# Substitutions in a nanobody against EthD

The target is the ethyl tert-butyl ether degradation protein EthD from Actinomycetes.

Target sequence: MYRLTVLYPPPADPDHFREYYVNTHLPLAAKLPGLRAMRYSLDVRAAGGGDSPYFAIFEGDFDSQDAMIAALSSDEGKAVNADVANYATGGAQVIHYAPVAGT

Starting nanobody, numbered sequentially along the chain: EVQLVESGGGVVQPGGSLRLSCAASGFTSGDGQNYWYRQAAGIERELIAAIMANGRTIYVDSVKGRFTISRDNSENTMYLQMNSLRAEDTGLYYCATLVNLGWLIFRKYWGQGTLVTVSS

A model of the two together, with the target as the first chain:
């Protein structure tokens, strides 16, 4: 199993981000080929109680790194990538990894 | 490579107007998010206006109704129209763009800044 994680720094218009992300962007993300599961939060908080460096988080699960690359290279992946500029004024930081399950 | 060059800064009296330009090369300005920031002496650079890929604009409260961000994709240039200028608008004005490099990789590029001075 392979995980794609997107971290969004605070946007200039949080209300627009929340509305657009849920109503427009997530439906596009749900079309990614090979996406097995996805999760998100629009309520990301710092452990110490101060300002969080991130406003939102997305997680998507794929069978492998190759499956993730194929999804991002697809027409659906290109559409998802292009749509980020319609809501994410703080940008996006993207990481991916192979999670290791607990014993 | 991406290059951004600001122009149009200068000295203006309170209540006056200026139009800043940001000429872009190395990408098409309509494909990304474009920004204007300003930096007063001794203060961190602050976002004041943004225009998204779909044309939606955002302004901070201190400039709403006075400043207008726009872009001309045929000229690969974005603009900031500044009206009703105040002394507190004095500072260096930077344009910036968030360029989509593909594969969810985004990189912000900055101009060198243009000085706006509002004084009597």
């Amino acid at each position: 199993m392979y995980r794609l994680t997107v971290l969004y720094p605070p946007p200039a218009d949080p209300d627009h981000f929340r509305e657009y992300y849920v109503n427009t962007h997530l439906p596009l993300a749900a079309k990614l080929p090979g996406l097995r599961a996805m999760r998100y939060s629009l309520d990301v908080r710092a452990a110490g109680g101060g300002d969080s460096p991130y406003f939102a988080i997305f997680e998507g699960d794929f069978d492998s790194q190759d499956a993730m690359i194929a999804a991002l290279s697809s027409d659906e992946g290109k559409a998802v990538n292009a749509d980020v500029a319609n809501y994410a004024t703080g940008g996006a930081q993207v990481i991916h990894y192979a999670p290791v399950a607990g014993t | 490579e991406v290059q951004l060059v600001e122009s149009g800064g200068g000295v203006v009296q309170p209540g006056g107007s200026l139009r800043l330009s940001c000429a872009a090369s190395g990408f098409t300005s309509g494909d990304g998010q474009n920004y204007w920031y300003r930096q007063a002496a001794g203060i961190e650079r602050e976002l004041i206006a943004a225009i998204m890929a779909n044309g939606r604009t955002i302004y901070v409260d201190s400039v709403k109704g006075r400043f207008t961000i726009s872009r001309d994709n045929s000229e690969n240039t974005m603009y900031l129209q500044m009206n009703s200028l105040r002394a507190e608008d004095t500072g260096l004005y930077y344009c910036a763009t968030l360029v989509n490099l593909g594969w969810l990789i985004f990189r912000k590029y900055w101009g060198q800044g243009t000085l706006v001075t509002v004084s009597s």

Nothing here has been measured, and all structures and effects on binding are a model's predictions.

## 1. M52L

M52L is disfavored by the calculation. In the parent sequence, this CDR2 methionine lies against target H16, N86 and T89. Leucine is shorter and branched and may fit these surroundings less well, but the variant cannot be placed reliably enough to tell.

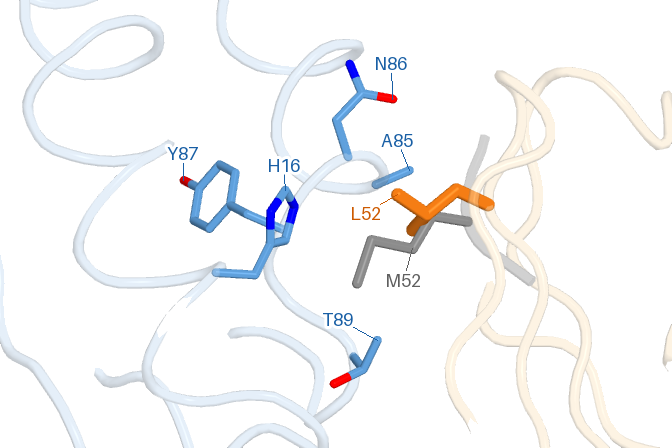
M52L laid onto the parent's pose, with the old side chain gray, the new one orange and target H16, N86, T89 and their neighbors blue. Only one of the repeated predictions is pictured each time, with dashes for its possible hydrogen bonds; only those that persist from model to model count as bonds in the text.

## 2. R56Y/G102T

The calculation favors R56Y/G102T, which becomes the parent sequence. In CDR2, tyrosine replaces arginine's salt bridge to target D13 with a hydrogen bond and still rests on target H16. In CDR3, G102 only grazes target N81, and threonine finds no lasting partner. The neighboring binder W103 leaves target I69 for G77 and N81 and hydrogen-bonds to the L72 backbone. Either substitution could account for the gain.

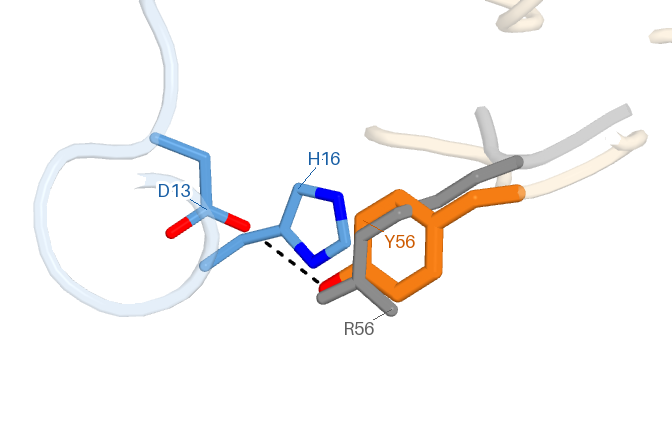
R56Y beside target D13 and H16.

## 3. Y56S

Y56S is strongly disfavored, and the model no longer settles on a binding mode. Serine keeps a hydroxyl but is probably too short to reach target D13 or cover H16 as tyrosine does. Reach and packing surface seem to count here.

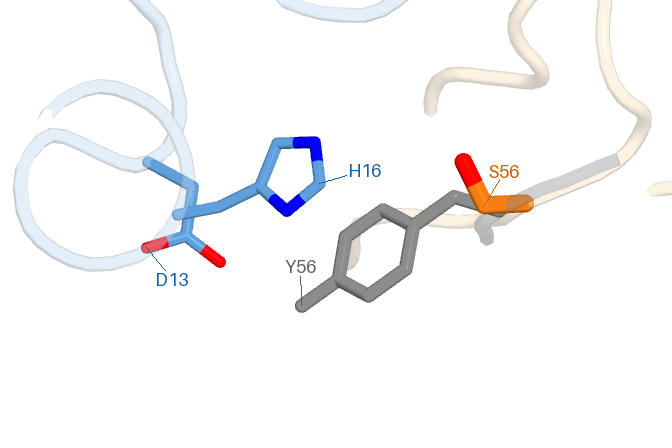
Y56S with target D13 and H16.

## 4. D31V/W103Y

The calculation heavily disfavors D31V/W103Y. In the parent, D31 of CDR1 merely brushes target A85, whereas W103 spreads across target L72, G77 and N81 and bonds to the L72 backbone. Losing the broad indole is a plausible cost, but with two substitutions and no trustworthy structure, the cause stays open.

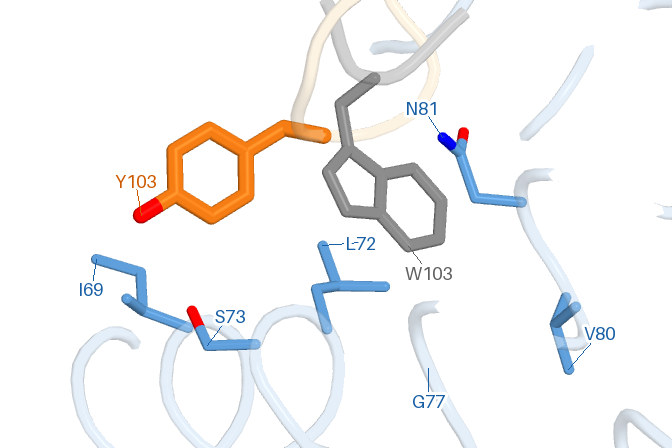
W103Y among target I69, L72, G77 and N81.

## 5. D31W/N54T

D31W/N54T is disfavored by a wide margin, and its placement is uncertain. The parent's N54, in CDR2, lies against target N86 and hydrogen-bonds to it through its own backbone. A β-branched threonine could distort that backbone, or tryptophan could be too bulky at the rim near target A85.

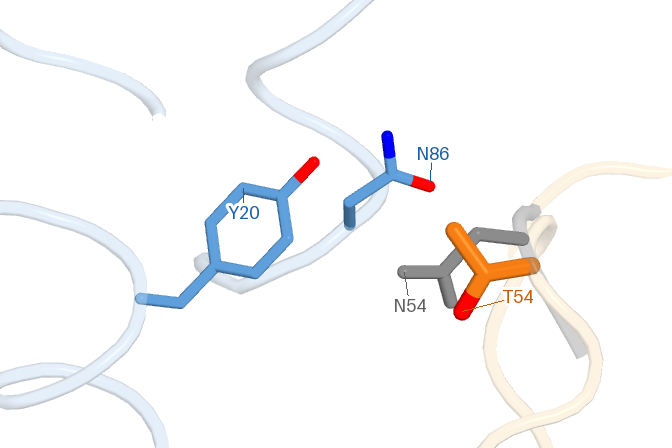
N54T near target Y20 and N86.

## 6. Q33F/N100Q

Q33F/N100Q is strongly disfavored by the calculation. Binder Q33, in CDR1, hydrogen-bonds to the backbone of target A88 and T89, while N100 in CDR3 bonds to target N81. Phenylalanine puts a rigid ring close to the target loop, and glutamine moves the amide one carbon outward. Either might spoil the fit, and no dependable complex emerges to distinguish them.

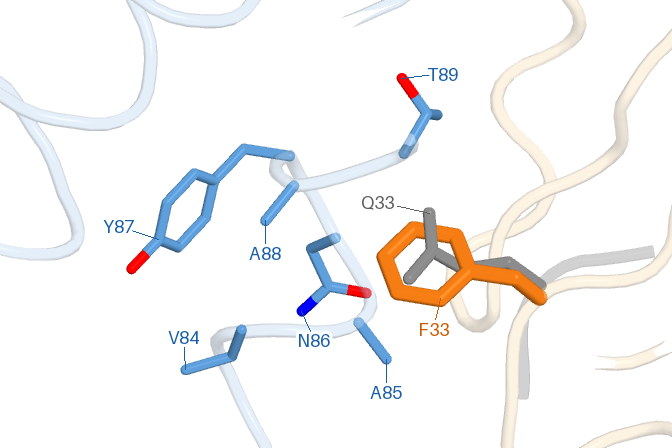
Q33F facing the target stretch from V84 to T89.

## 7. L98N/F106Y

The calculation sharply disfavors L98N/F106Y and leaves its orientation unresolved. In the parent's CDR3, L98 skims target residues A88 to G91, and F106 sits on target V84, G91 and A92. Both substitutions add polarity beside a largely nonpolar patch, so one or both may pay a desolvation cost.

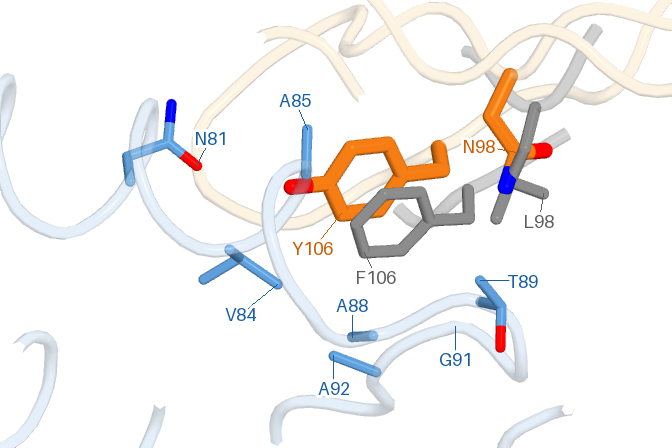
L98N and F106Y with target V84, T89, G91 and A92.

## 8. N100F/W103H

N100F/W103H is heavily disfavored. Phenylalanine cannot make N100's hydrogen bond to target N81, and histidine offers much less surface than tryptophan to target L72, G77 and N81. Both explanations rest on the parent's contacts, since the variant has no convincing position of its own.

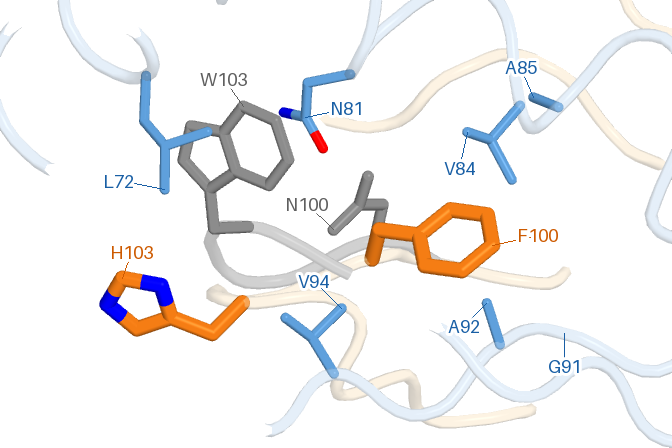
N100F and W103H laid onto the parent's pose, near target L72, N81 and V84.

## 9. N54W/N100S

With N54W/N100S, the design is strongly disfavored. Tryptophan adds considerable bulk where binder N54 meets target N86, and serine may fall short of target N81, the partner of binder N100. The predicted arrangement is too uncertain to show which matters more.

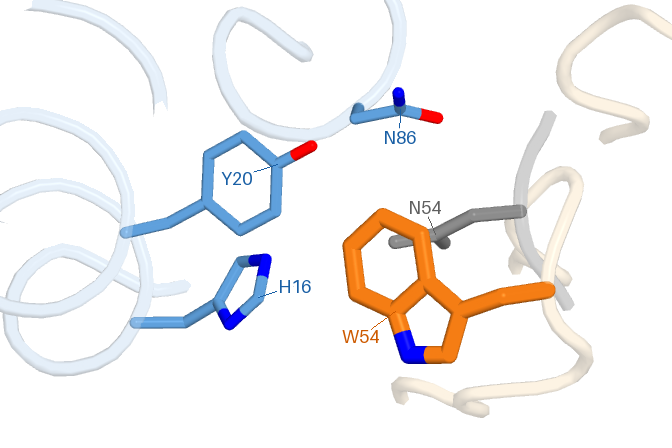
N54W beside target H16, Y20 and N86.

## 10. D31W/N100H

The calculation disfavors D31W/N100H by a large margin and finds no reliable complex. Histidine can hydrogen-bond, though perhaps not with the geometry asparagine offers target N81, and tryptophan again enlarges a residue at the fringe of target A85. Each design replacing binder N100 has fared badly, which suggests that it matters, but each also carries a second substitution.

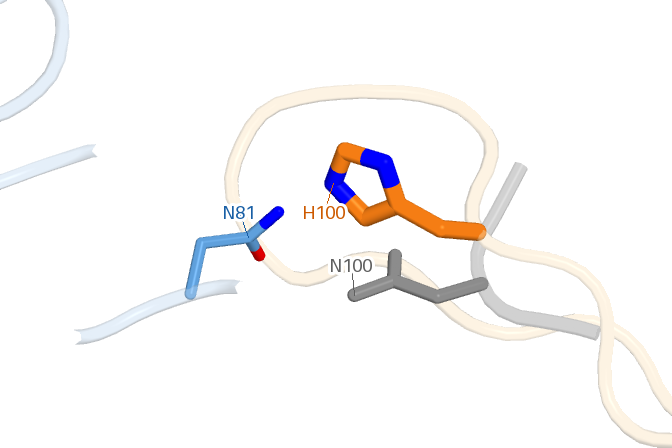
N100H opposite target N81.

## 11. Q33I

Q33I is strongly favored by the calculation and becomes the parent sequence. Isoleucine gives up glutamine's hydrogen bonds to the backbone of target A88 and T89 and instead nestles against A85, A88 and T89. Their methyl groups probably suit a compact hydrophobic partner better than a flexible amide that must shed water. The gain belongs to this one substitution, and comes even though binder W103 loses its bond to target L72 and its contact with G77.

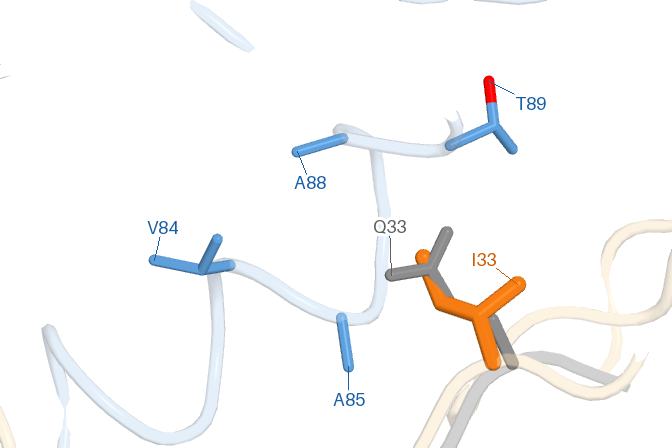
Q33I against target V84, A85, A88 and T89.

## 12. Y35R/L98I

Y35R/L98I is heavily disfavored. In CDR1, arginine retains Y35's hydrogen bond to the backbone of target T89 but loses the ring's packing against that residue. Isoleucine at binder position 98 touches target G91, as leucine does. The contacts thus point toward the missing ring, although they do not clear L98I.

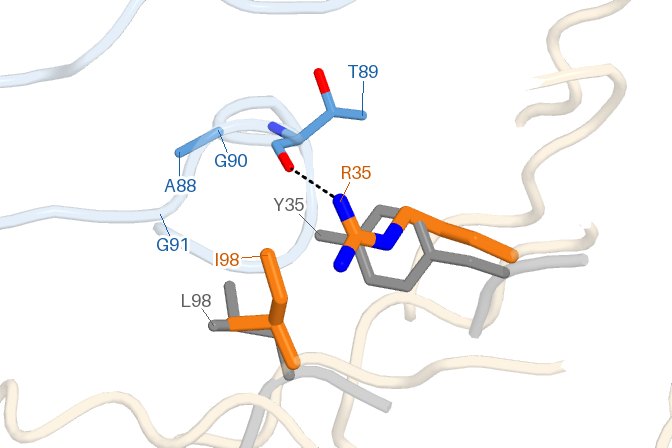
Y35R and L98I along target residues A88 to G91.

## 13. Y56R/L104Y

The calculation is about indifferent to Y56R/L104Y, so the parent sequence stays. Arginine restores the salt bridge to target D13 and both contacts and hydrogen-bonds to H16. In CDR3, L104 touches target V94 and H96, while tyrosine covers L72, N81 and V94 and bonds to the backbone of L72 and G77. The added polar contacts may only repay their desolvation, or the two substitutions may cancel.

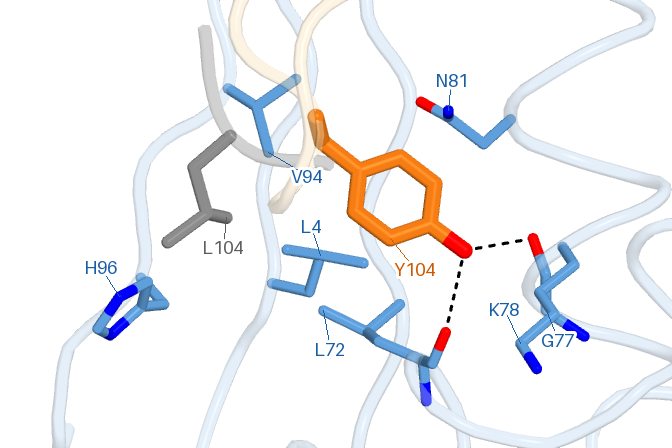
L104Y among target L72, G77, N81, V94 and H96.

## 14. Y56H

Y56H is neither favored nor disfavored, and tyrosine is retained. Histidine still leans on target H16 but makes no hydrogen bond to D13. Set beside the poor showing of serine, this suggests that a side chain large enough to cover H16 matters more than a bond to D13.

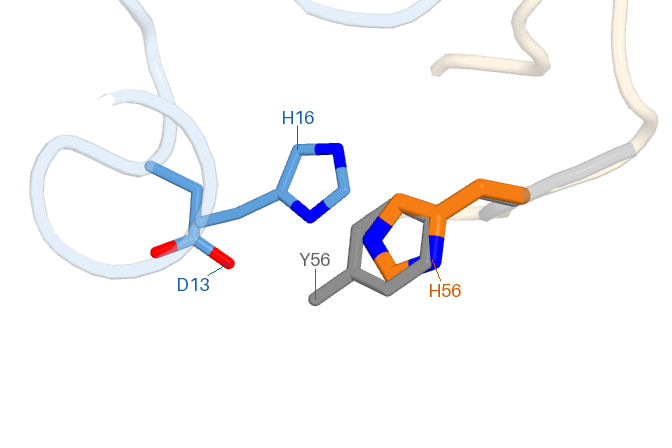
Y56H next to target D13 and H16.

## 15. I33T/W103F

The calculation disfavors I33T/W103F. Threonine hydrogen-bonds to the backbone of target A85 but loses isoleucine's packing across A85, A88 and T89. At binder position 103, phenylalanine meets target I69 and L72, where tryptophan meets L72 and N81. The result fits a hydrophobic preference at position 33, though this design alone cannot separate the two effects.

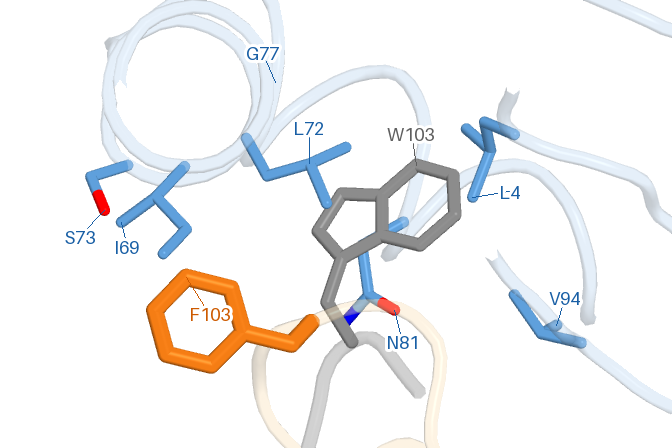
W103F with target I69, L72 and N81.

## 16. M52L/T102G

M52L/T102G is favored by the calculation, and both substitutions pass into the parent sequence. Leucine keeps methionine's contacts with target N86 and T89 but drops Y87. The restored glycine, like threonine, hardly reaches target N81, while binder L104 gains a contact with target L72. M52L alone is disfavored in the starting sequence, so either T102G supplies the gain or leucine fits better alongside binder I33 and Y56. The contacts do not settle which.

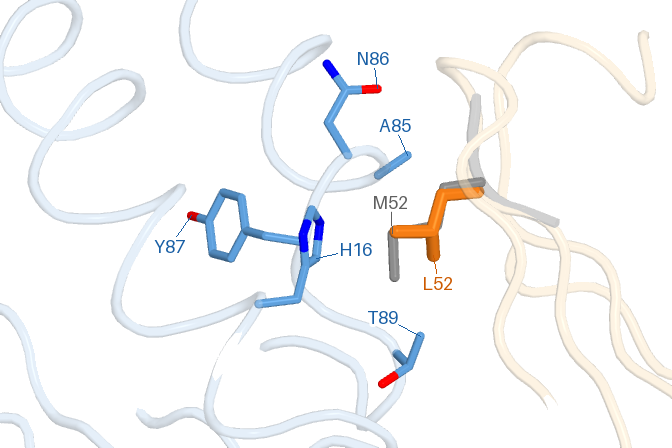
M52L near target N86, Y87 and T89.

## 17. W103F

W103F alone leaves the prediction essentially unchanged and is not carried forward. Phenylalanine holds on to target L72 and lets go of I69, so a smaller nonpolar ring appears sufficient in this background. That makes I33T the likelier source of the loss in design 15.

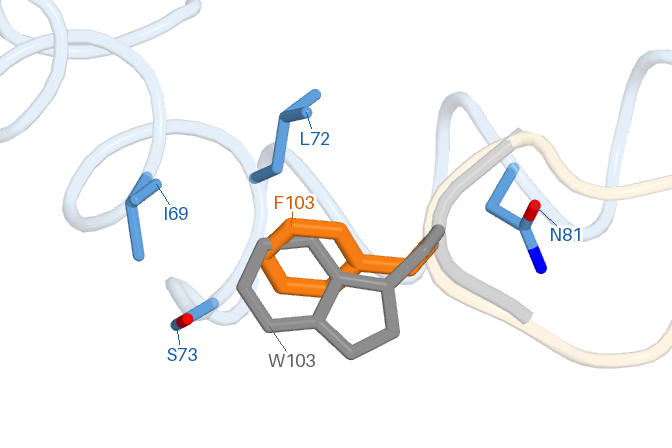
W103F beside target I69, L72, S73 and N81.

## 18. F106Y

The calculation shows no real preference for F106Y, and phenylalanine stays. Tyrosine remains on target V84, loses A92 and adds hydrogen bonds to the backbone and side chain of N81, apparently an even trade. This tolerance casts suspicion on L98N in design 7, although the parent sequence differs there.

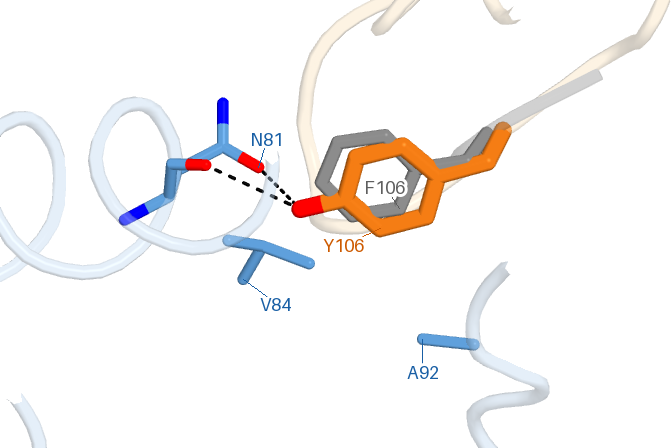
F106Y with target N81, V84 and A92.

## 19. I33L/L52V

I33L/L52V is disfavored by the calculation. Leucine at binder position 33 touches the same target A85, A88 and T89 as isoleucine, while the shorter valine at 52 keeps target N86 but loses T89. Binder L98 and L104 also slip off target G91 and L72, respectively. Looser packing is a reasonable explanation, and either substitution could cause it.

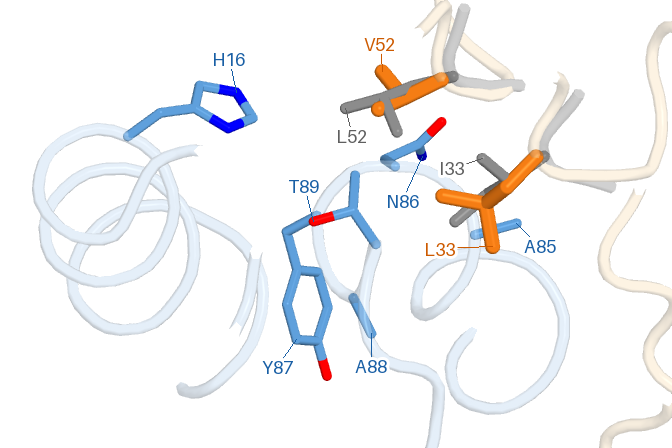
I33L and L52V facing target A85, N86, A88 and T89.

## What the predictions favor

The best of the series is design 16, which differs from the start by Q33I/M52L/R56Y. It is strongly favored over the start, and its interface is predicted with confidence.

Final sequence: EVQLVESGGGVVQPGGSLRLSCAASGFTSGDGINYWYRQAAGIERELIAAILANGYTIYVDSVKGRFTISRDNSENTMYLQMNSLRAEDTGLYYCATLVNLGWLIFRKYWGQGTLVTVSS

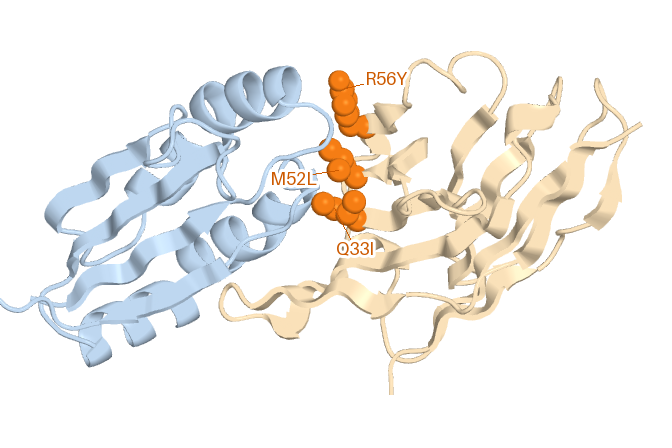
The whole final complex, with the target pale blue, the binder pale orange and the side chains that differ from the start as orange spheres.

Much of the modelled interface gathers around target A85 to T89. The clearest preference is for a compact hydrophobic residue at binder position 33, where isoleucine far outranks glutamine. Nearby, the favored designs keep the binder's Y35 ring on target T89, L98 by target G91, and the backbone hydrogen bonds from A53 and N54 to target A85 and N86. Position 52 takes leucine or methionine, depending on context. Position 56 needs enough bulk to cover target H16, with tyrosine and histidine about equal.

In CDR3, the predictions favor keeping N100 paired with target N81 and presenting broad hydrophobic surfaces around it: tryptophan or phenylalanine at 103 against target L72, leucine at 104 against target L4, L72 and V94, and phenylalanine or tyrosine at 106 against target V84.

They argue against serine at binder position 56 and, less firmly because the substitutions come in pairs, against threonine or phenylalanine at 33, valine at 52, asparagine at 98, and replacing D31, Y35, N54 or N100. On this surface, extra hydrogen bonds bring no evident gain in predicted binding, and the calculation tends to favor well-fitted nonpolar packing.